The target is a CobW domain-containing protein from Strongyloidea.

Target sequence: MFDVIILNEVTHEISDMAEFFKRLKVLLKENAPIVVLSRPKNPPLPVPESCLLLWRKLAPTREEIIAAAKAAQLNHTSFSAAVPISVDRFEWEKILYSGCFPAVKNTIKCTEKEIRDYCNNISGKVAFEEKLNIFLLKDS

Starting minibinder sequence: MEMRPLRNSDLEGAVKITEHRPPDDPDMRITLYQKRADGRLLTIVEVERPDVAVVFSENRFPIN

Predicted starting complex, target first:
């Protein structure tokens, strides 16, 4: 029995999310939450559009996550956090070569040519706000 | 990504981005921080209840 369960950027890998949430409910202590951290289906990332195709296919919407929680008879609250990022173009190029984000590197990915072509059109810094959606799911 | 119990050193040099107190769990806090450490730009997520504090960091942007 757990005091908290954290699902960090794994919702794009779950085929039956409501059933998965029902299985997790059984593992929780009374009043213990499931915390779900997910990137939006349409993430505001300064990357070539081709790098997002698989992610967009696999990632659930916020509404789909909430619907799965409701189907599992879990109360839910959610909020979104904006994380400011400012790096120079060479740092950004290195980030993209490394697979962008460790947790999702197999689903948000670019070829070396796509990265090079994209970054060669950047003068100076890459500045944006990354979004993270956070869901709190509870049995009560 | 690394999940483990909170240590004081985890938050040294970190800048708080946001804090959320869920209205249906007043004893819980979820706090996000940003930190430059070990050649990386880290987003650190702290999930805290009175008897449990869990922190994990995500290496989102290697900058070495």
């Amino acid at each position: 029995m757990f005091d908290v369960i954290i699902l960090n950027e794994v919702t794009h890998e779950i085929s039956d999310m409501a059933e998965f949430f029902k299985r997790l409910k059984v593992l929780l202590k009374e009043n213990a939450p499931i915390v779900v951290l997910s990137r939006p289906k349409n993430p505001p990332l300064p990357v070539p559009e081709s790098c997002l195709l698989l992610w967009r296919k696999l990632a659930p919407t916020r509404e789909e996550i909430i619907a799965a929680a409701k189907a599992a008879q879990l109360n839910h609250t959610s909020f979104s956090a904006a994380v400011p990022i400012s790096v120079d173009r060479f740092e950004w190029e290195k980030i993209l070569y490394s697979g962008c984000f460790p947790a999702v590197k197999n689903t948000i990915k670019c070829t070396e040519k796509e990265i090079r072509d994209y970054c060669n059109n950047i003068s100076g810094k890459v500045a944006f706000e990354e979004k993270l959606n956070i869901f709190l799911l509870k049995d009560s | 990504m690394e999940m483990r119990p909170l240590r004081n050193s985890d938050l040294e040099g970190a800048v708080k981005i946001t804090e959320h107190r869920p209205p249906d769990d007043p004893d819980m806090r979820i706090t996000l921080y940003q930190k430059r450490a070990d050649g990386r730009l880290l987003t650190i997520v702290e999930v805290e209840r009175p008897d449990v504090a869990v922190v994990f960091s995500e290496n989102r942007f290697p900058i070495n």

All structures and outcomes below are computed predictions, and none has been measured experimentally.

## Variant 1

Two binder replacements come together, Arg49 to Val and Asp51 to Asn. Arg49, on strand 3, lies against target Pro33 and near Lys138, while loop residue Asp51 has no lasting contact. Predicted binding surpasses that of the parent, here the starting design, and both replacements are carried forward.

Val49 keeps the Pro33 contact, Asn51 stays free, and binder Asp25 now packs against its salt-bridge partner, target Lys138. Removing a positive charge near that lysine may help, although neither replacement is tested alone.

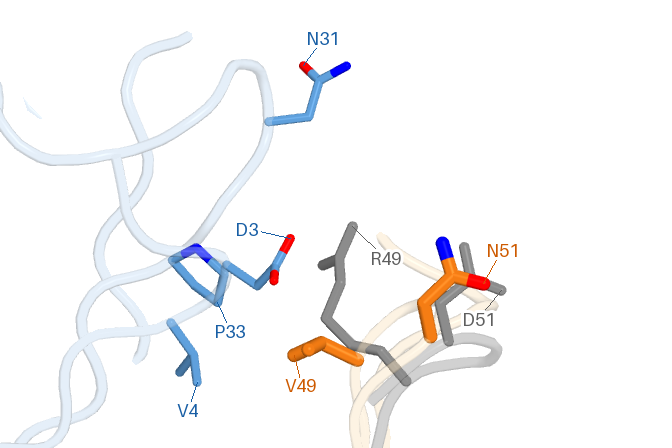
Arg49 to Val and Asp51 to Asn near target Asp3, Val4 and Pro33, with old side chains gray, new ones orange and target residues blue. Here and below, any dashes link polar atoms that lie close in one sampled model; a bond that most other predictions lack is treated as absent in the text.

## Variant 2

His20 to Gln is paired with Glu58 to Asp. His20, on binder strand 1, touches target Phe79, and Glu58, on strand 4, sits near the like-charged target Glu9. The model suggests that the pair hinders recognition, so the parent stays.

Gln20 still touches Phe79, and Asp58 forms a salt bridge with target Arg39 but remains near Glu9. Binder Ile30 and Leu32 lose contact with target Phe79 and Ile134, respectively, which may outweigh the new bridge.

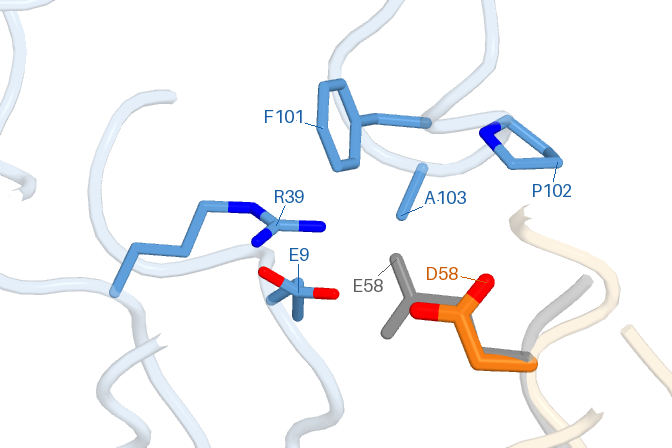
Glu58 to Asp, with target Glu9 and Arg39.

## Variant 3

Phe61 to Tyr adds a hydroxyl to a binder strand 4 ring that contacts target Ile95. Compared with the parent, predicted binding is about equivalent, and the replacement is not kept.

Tyr61 also reaches target Ile85 and Trp92 and hydrogen-bonds to Glu130. Losses elsewhere, including binder Ile17 against target Val83, may offset these gains.

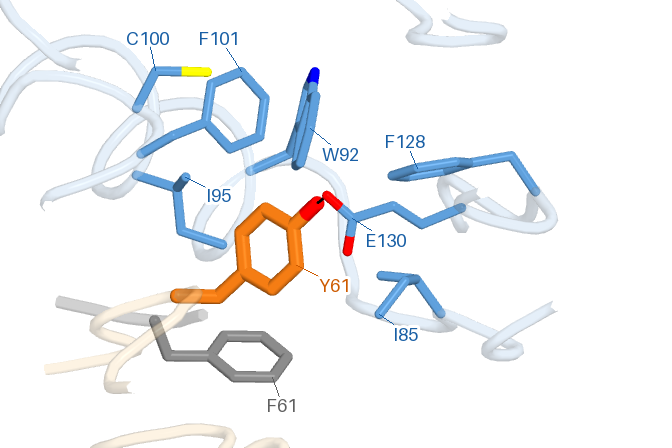
Phe61 to Tyr among target Ile85, Trp92, Ile95 and Glu130.

## Variant 4

Binder Asn59, on strand 4, only grazes target Pro102. Following Asn59 to Tyr, the modelled complex is about equally stable, and the parent is retained. The ring rests on Pro102, but this small patch apparently adds little.

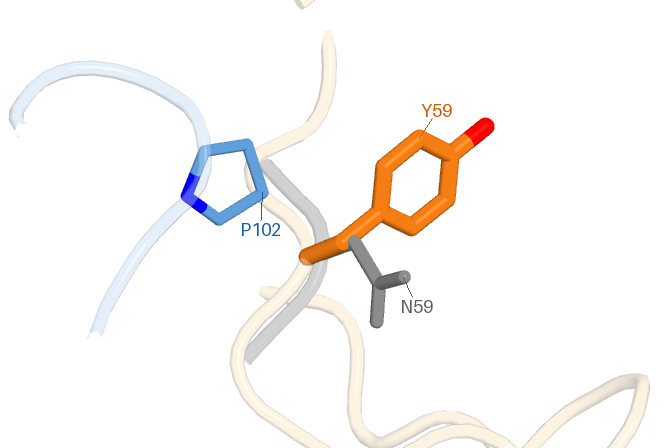
Asn59 to Tyr beside target Pro102.

## Variant 5

Ile30 to His alters a binder strand 2 residue nestled against target Phe79, Ile134 and Leu136. In short, predicted binding is far worse, and Ile30 stays.

The model cannot place this variant reliably. A polar imidazole probably suits the hydrophobic patch poorly.

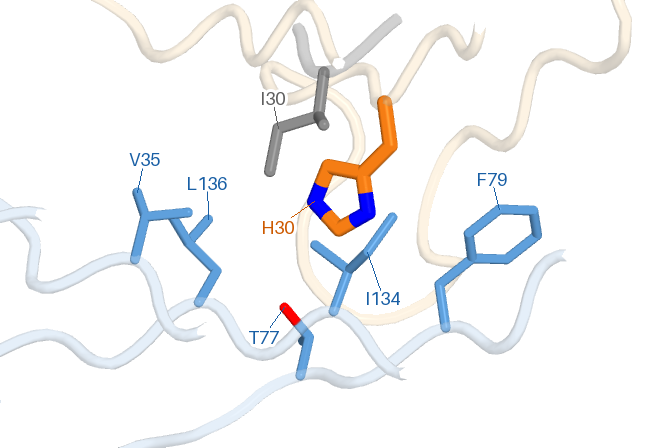
Ile30 to His, with target Phe79, Ile134 and Leu136.

## Variant 6

Glu58 to Trp removes the binder's negative charge beside target Glu9. The variant is expected to outperform the parent as a binder, and it becomes the new parent.

Trp58 hydrogen-bonds to Glu9 and lies against target Glu9, Arg39, Glu130 and Leu132. Broader packing and relief of charge repulsion could both contribute.

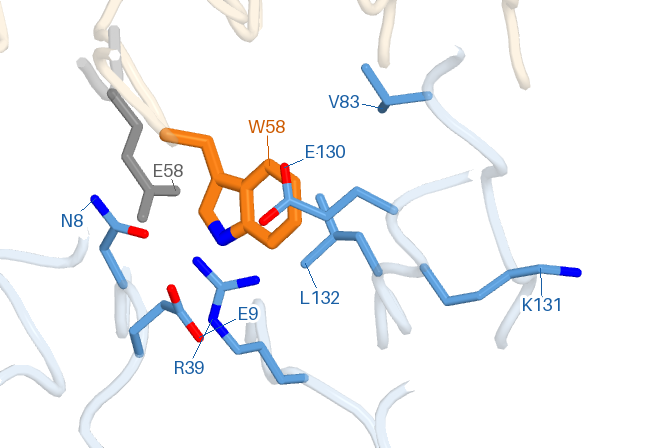
Glu58 to Trp among target Glu9, Arg39, Glu130 and Leu132.

## Variant 7

Asn64 to Phe changes the binder's C-terminal residue, which brushes target Glu91 and Lys94. Predicted binding resembles that of the parent, which is kept. Phe64 makes only a glancing contact with Lys94, so the ring probably buries little surface.

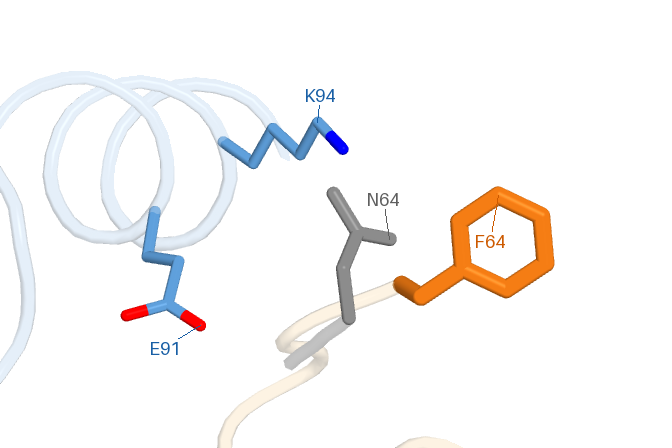
Asn64 to Phe near target Glu91 and Lys94.

## Variant 8

Phe61 to Tyr recurs in a binder that now carries Trp58, where Phe61 contacts target Ile85, Ile95 and Phe101. The model suggests that it enhances recognition, and Tyr61 is carried forward.

The ring keeps those partners, adds target Trp92, Phe128 and Glu130, and hydrogen-bonds to Glu130. Tyrosine plausibly suits a hydrophobic pocket with an acidic edge. The same bond forms in variant 3 without a gain, so the benefit seems to depend on the surrounding sequence.

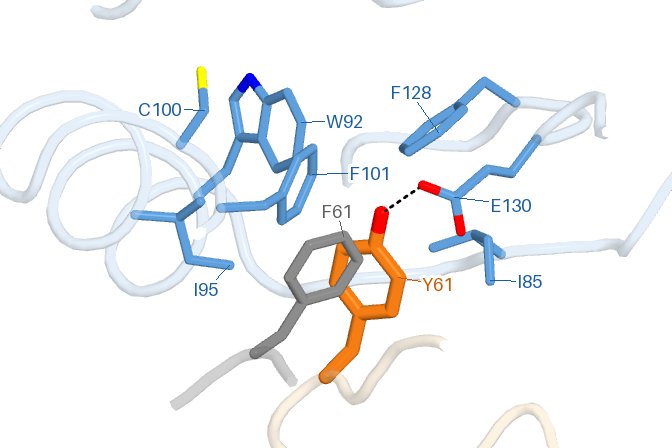
Phe61 to Tyr, with target Trp92, Phe101, Phe128 and Glu130.

## Variant 9

Glu46 to Ala accompanies Trp58 to Glu. Binder Glu46, on strand 3, has no persistent contact, whereas Trp58 touches target Glu9, Arg39, Glu130 and Leu132. Set against the parent, computed binding is judged better, and both replacements are adopted.

Ala46 stays clear of the target. The restored Glu58 hydrogen-bonds to target Asn8 and touches Leu132, though it again lies near Glu9, and binder Asn59 gains a hydrogen bond to target Arg39. Neither replacement can be credited alone, but tryptophan appears dispensable here.

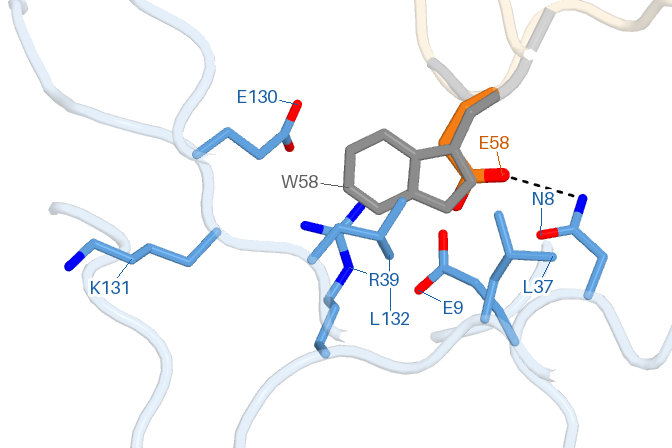
Trp58 to Glu near target Asn8, Glu9, Arg39 and Leu132.

## Variant 10

Binder Leu32, on strand 2, contacts target Phe79 and Ile134, and Glu58 engages target Asn8, Glu9 and Leu132. Following Leu32 to Phe and Glu58 to Lys, the complex is predicted to be far less stable, and both are discarded.

The binder shifts, Phe32 meets target Ala81 and Ile134, and Lys58 finds no lasting partner despite its charge being opposite to that of Glu9. The larger ring may disturb the fit, but the two effects are not separated.

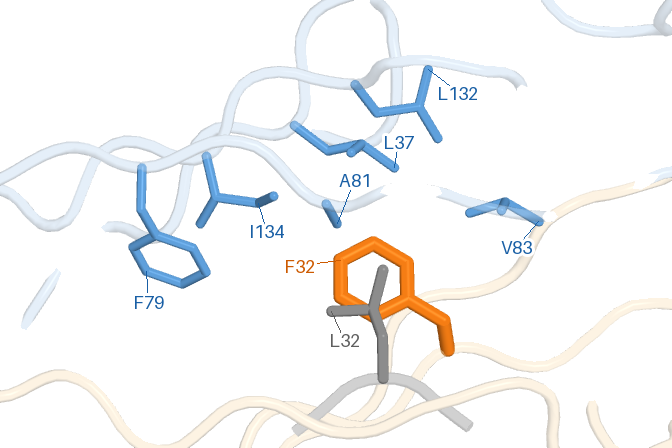
Leu32 to Phe among target Phe79, Ala81 and Ile134.

## Variant 11

Leu32 to Asp puts a carboxylate where the binder meets target Phe79 and Ile134. The prediction, put briefly, is much worse binding, so Leu32 remains.

No reliable bound arrangement emerges. Burying a charge against nonpolar side chains is the likely cost.

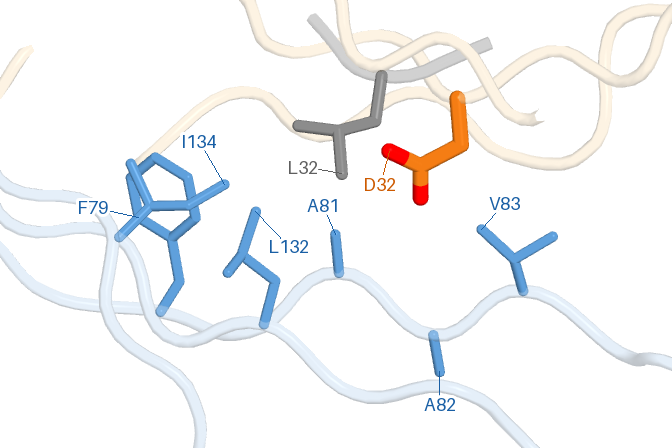
Leu32 to Asp, with target Phe79, Leu132 and Ile134.

## Variant 12

Phe56 to Leu removes a binder strand 4 ring that rests on target Ile6 and Leu37. The parent is expected to remain the better binder and is retained.

Leu56 touches target Asn8 and Leu37 but not Ile6, and binder Glu58 loses its hydrogen bond to Asn8. The smaller side chain probably covers this surface less fully.

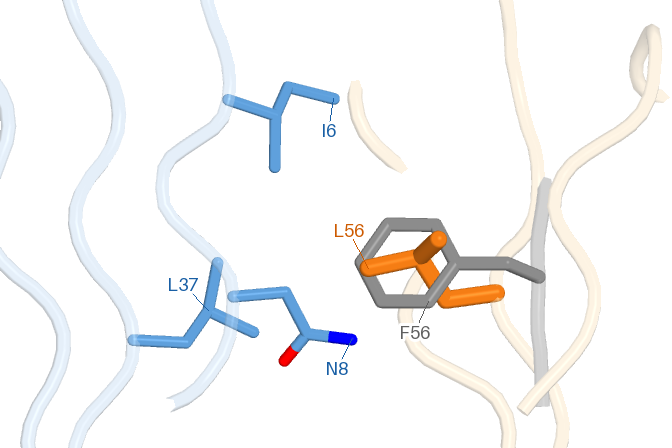
Phe56 to Leu beside target Ile6, Asn8 and Leu37.

## Variant 13

Pro22 to Ile is combined with Phe56 to Tyr. Binder loop residue Pro22 touches target Leu136, and Phe56 touches target Ile6 and Leu37. Predicted binding trails that of the parent by a wide margin, and neither is kept.

Both residues retain their partners, with Ile22 adding target Thr77 and Tyr56 adding Asn8. Binder Thr18 and Leu32 lose contact with target Phe79, but the contacts do not readily explain so large a drop.

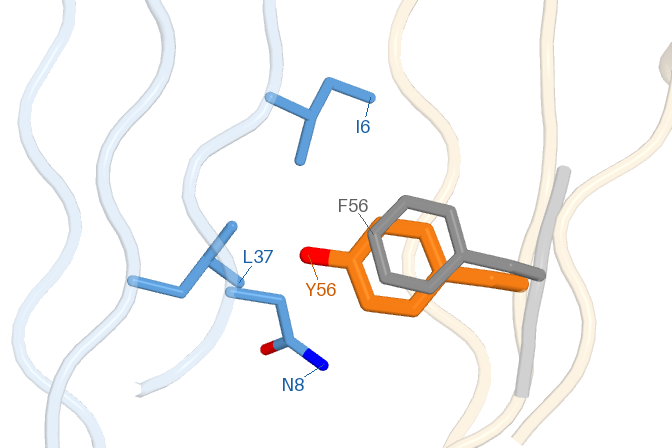
Phe56 to Tyr beside target Ile6, Asn8 and Leu37.

## Variant 14

Leu32 to Tyr and Val45 to Leu enlarge two binder side chains. Leu32 contacts target Phe79 and Ile134, and Val45, on strand 3, contacts target Leu37. The model suggests that the pair severely hinders recognition, and the parent stands.

Leu45 keeps Leu37, but Tyr32 moves to target Ala81, Val83 and Leu132 as the binder shifts. This echoes variant 10 and hints that position 32 lacks room for a ring, although both variants carry a second replacement.

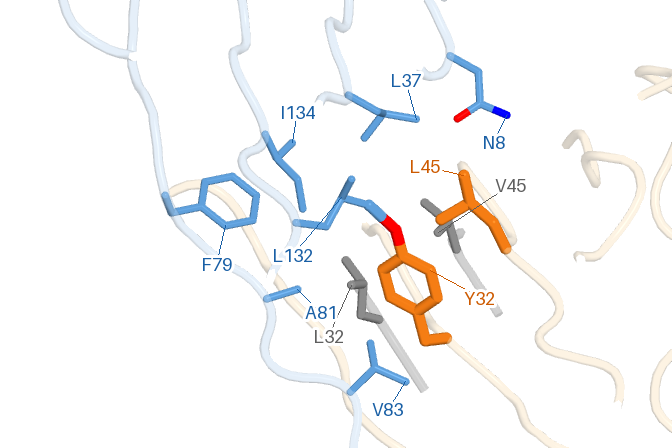
Leu32 to Tyr and Val45 to Leu, with target Leu37, Phe79, Ala81 and Val83.

## Variant 15

Asn51 to Asp joins Phe56 to Tyr. Binder Asn51 skims target Asp3, while Phe56 lies on target Ile6 and Leu37. Relative to the parent, modelled binding is judged far worse, and both are dropped.

Neither new residue holds a target contact. Repulsion between Asp51 and Asp3 may contribute, as may a poorly accommodated hydroxyl at position 56.

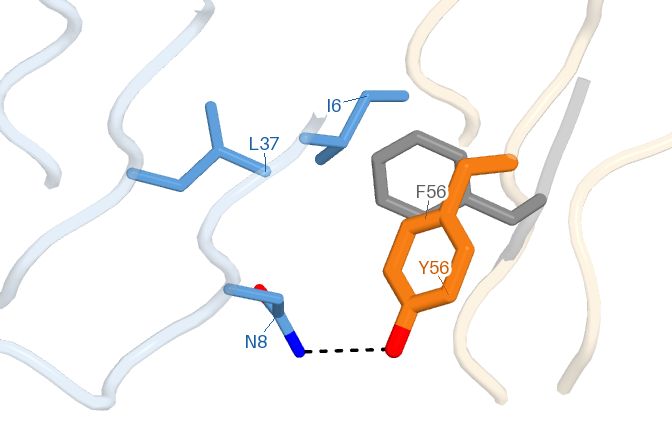
Phe56 to Tyr, with target Ile6, Asn8 and Leu37.

## Variant 16

Binder Leu41, on strand 3, lightly touches target Pro84, and Phe56 covers target Ile6 and Leu37. After Leu41 to Gln and Phe56 to Tyr, the modelled complex is much less stable, so the parent is unchanged.

Gln41 hydrogen-bonds to the Pro84 backbone, and Tyr56 to target Asn8 while leaving Ile6 and Leu37. The new bonds apparently do not repay the lost packing. Tyr56 is common to three large predicted losses, which implicates it, though it is never tested alone.

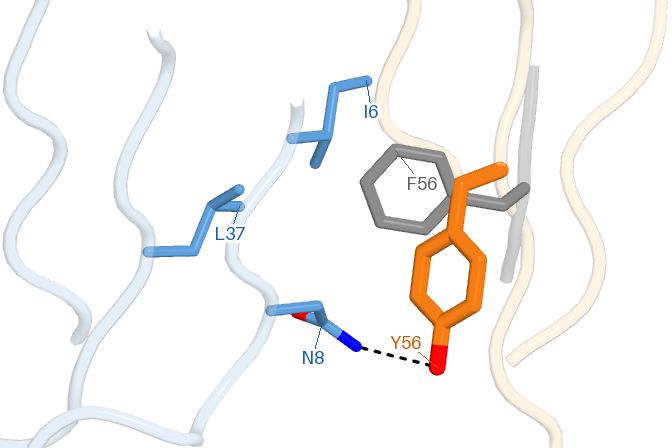
Phe56 to Tyr near target Ile6, Asn8 and Leu37.

## Variant 17

Ile17 to Met alters a binder strand 1 residue in marginal contact with target Ala82, Val83 and Pro84. In a word, predicted binding is worse, and Ile17 stays.

Met17 settles against Pro84, while binder Thr18 loses target Ala81. Exchanging a β-branched residue for a flexible one may loosen the strand.

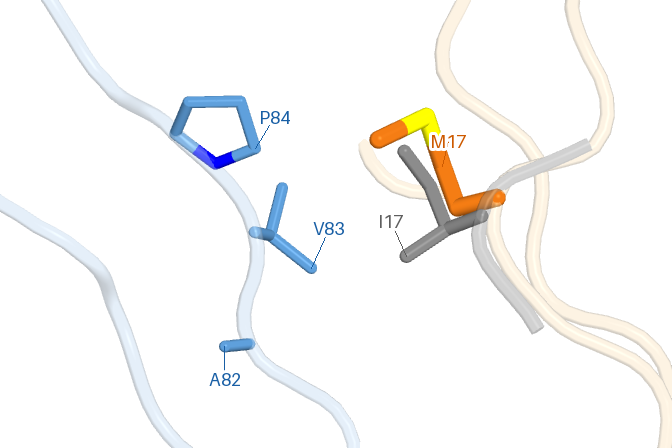
Ile17 to Met beside target Ala82, Val83 and Pro84.

## Final design and target preferences

The best design is variant 9, which is predicted to bind far better than the starting design. It carries Glu46 to Ala, Arg49 to Val, Asp51 to Asn and Phe61 to Tyr, with position 58 back at Glu.

Final sequence: MEMRPLRNSDLEGAVKITEHRPPDDPDMRITLYQKRADGRLLTIVAVEVPNVAVVFSENRYPIN

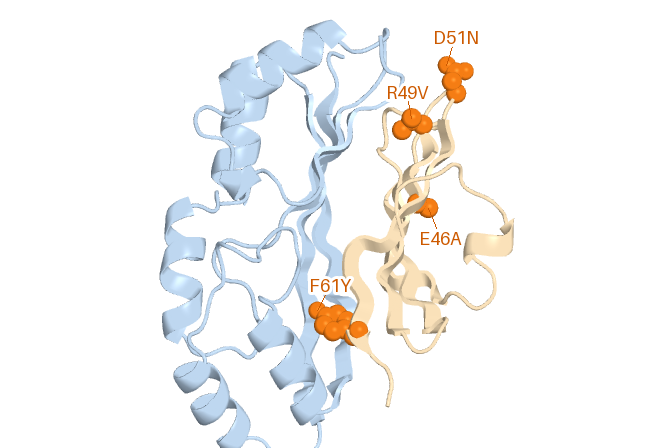
The final complex, with the target pale blue, the binder pale orange and side chains that differ from the start as orange spheres.

The predictions favor a binder with a closely fitted hydrophobic sheet face. Aliphatic Ile30 and Leu32 cover target Phe79 and Ile134, and Phe56 covers target Ile6 and Leu37. An aromatic residue at binder position 61 fills the pocket around target Ile85, Ile95 and Phe101, where tyrosine can also bond to Glu130. At the edges, they favor keeping binder Ile17 and using uncharged residues at positions 49 and 51, judged as a pair. Position 58 accepts Trp or Glu depending on context, while rings at 59 and 64 bring no clear gain.

The predictions disfavor polar or charged residues at binder positions 30 and 32, leucine at 56, and probably also rings at 32 and tyrosine at 56. They generally favor preserving the central nonpolar packing over gaining a hydrogen bond or salt bridge at its expense.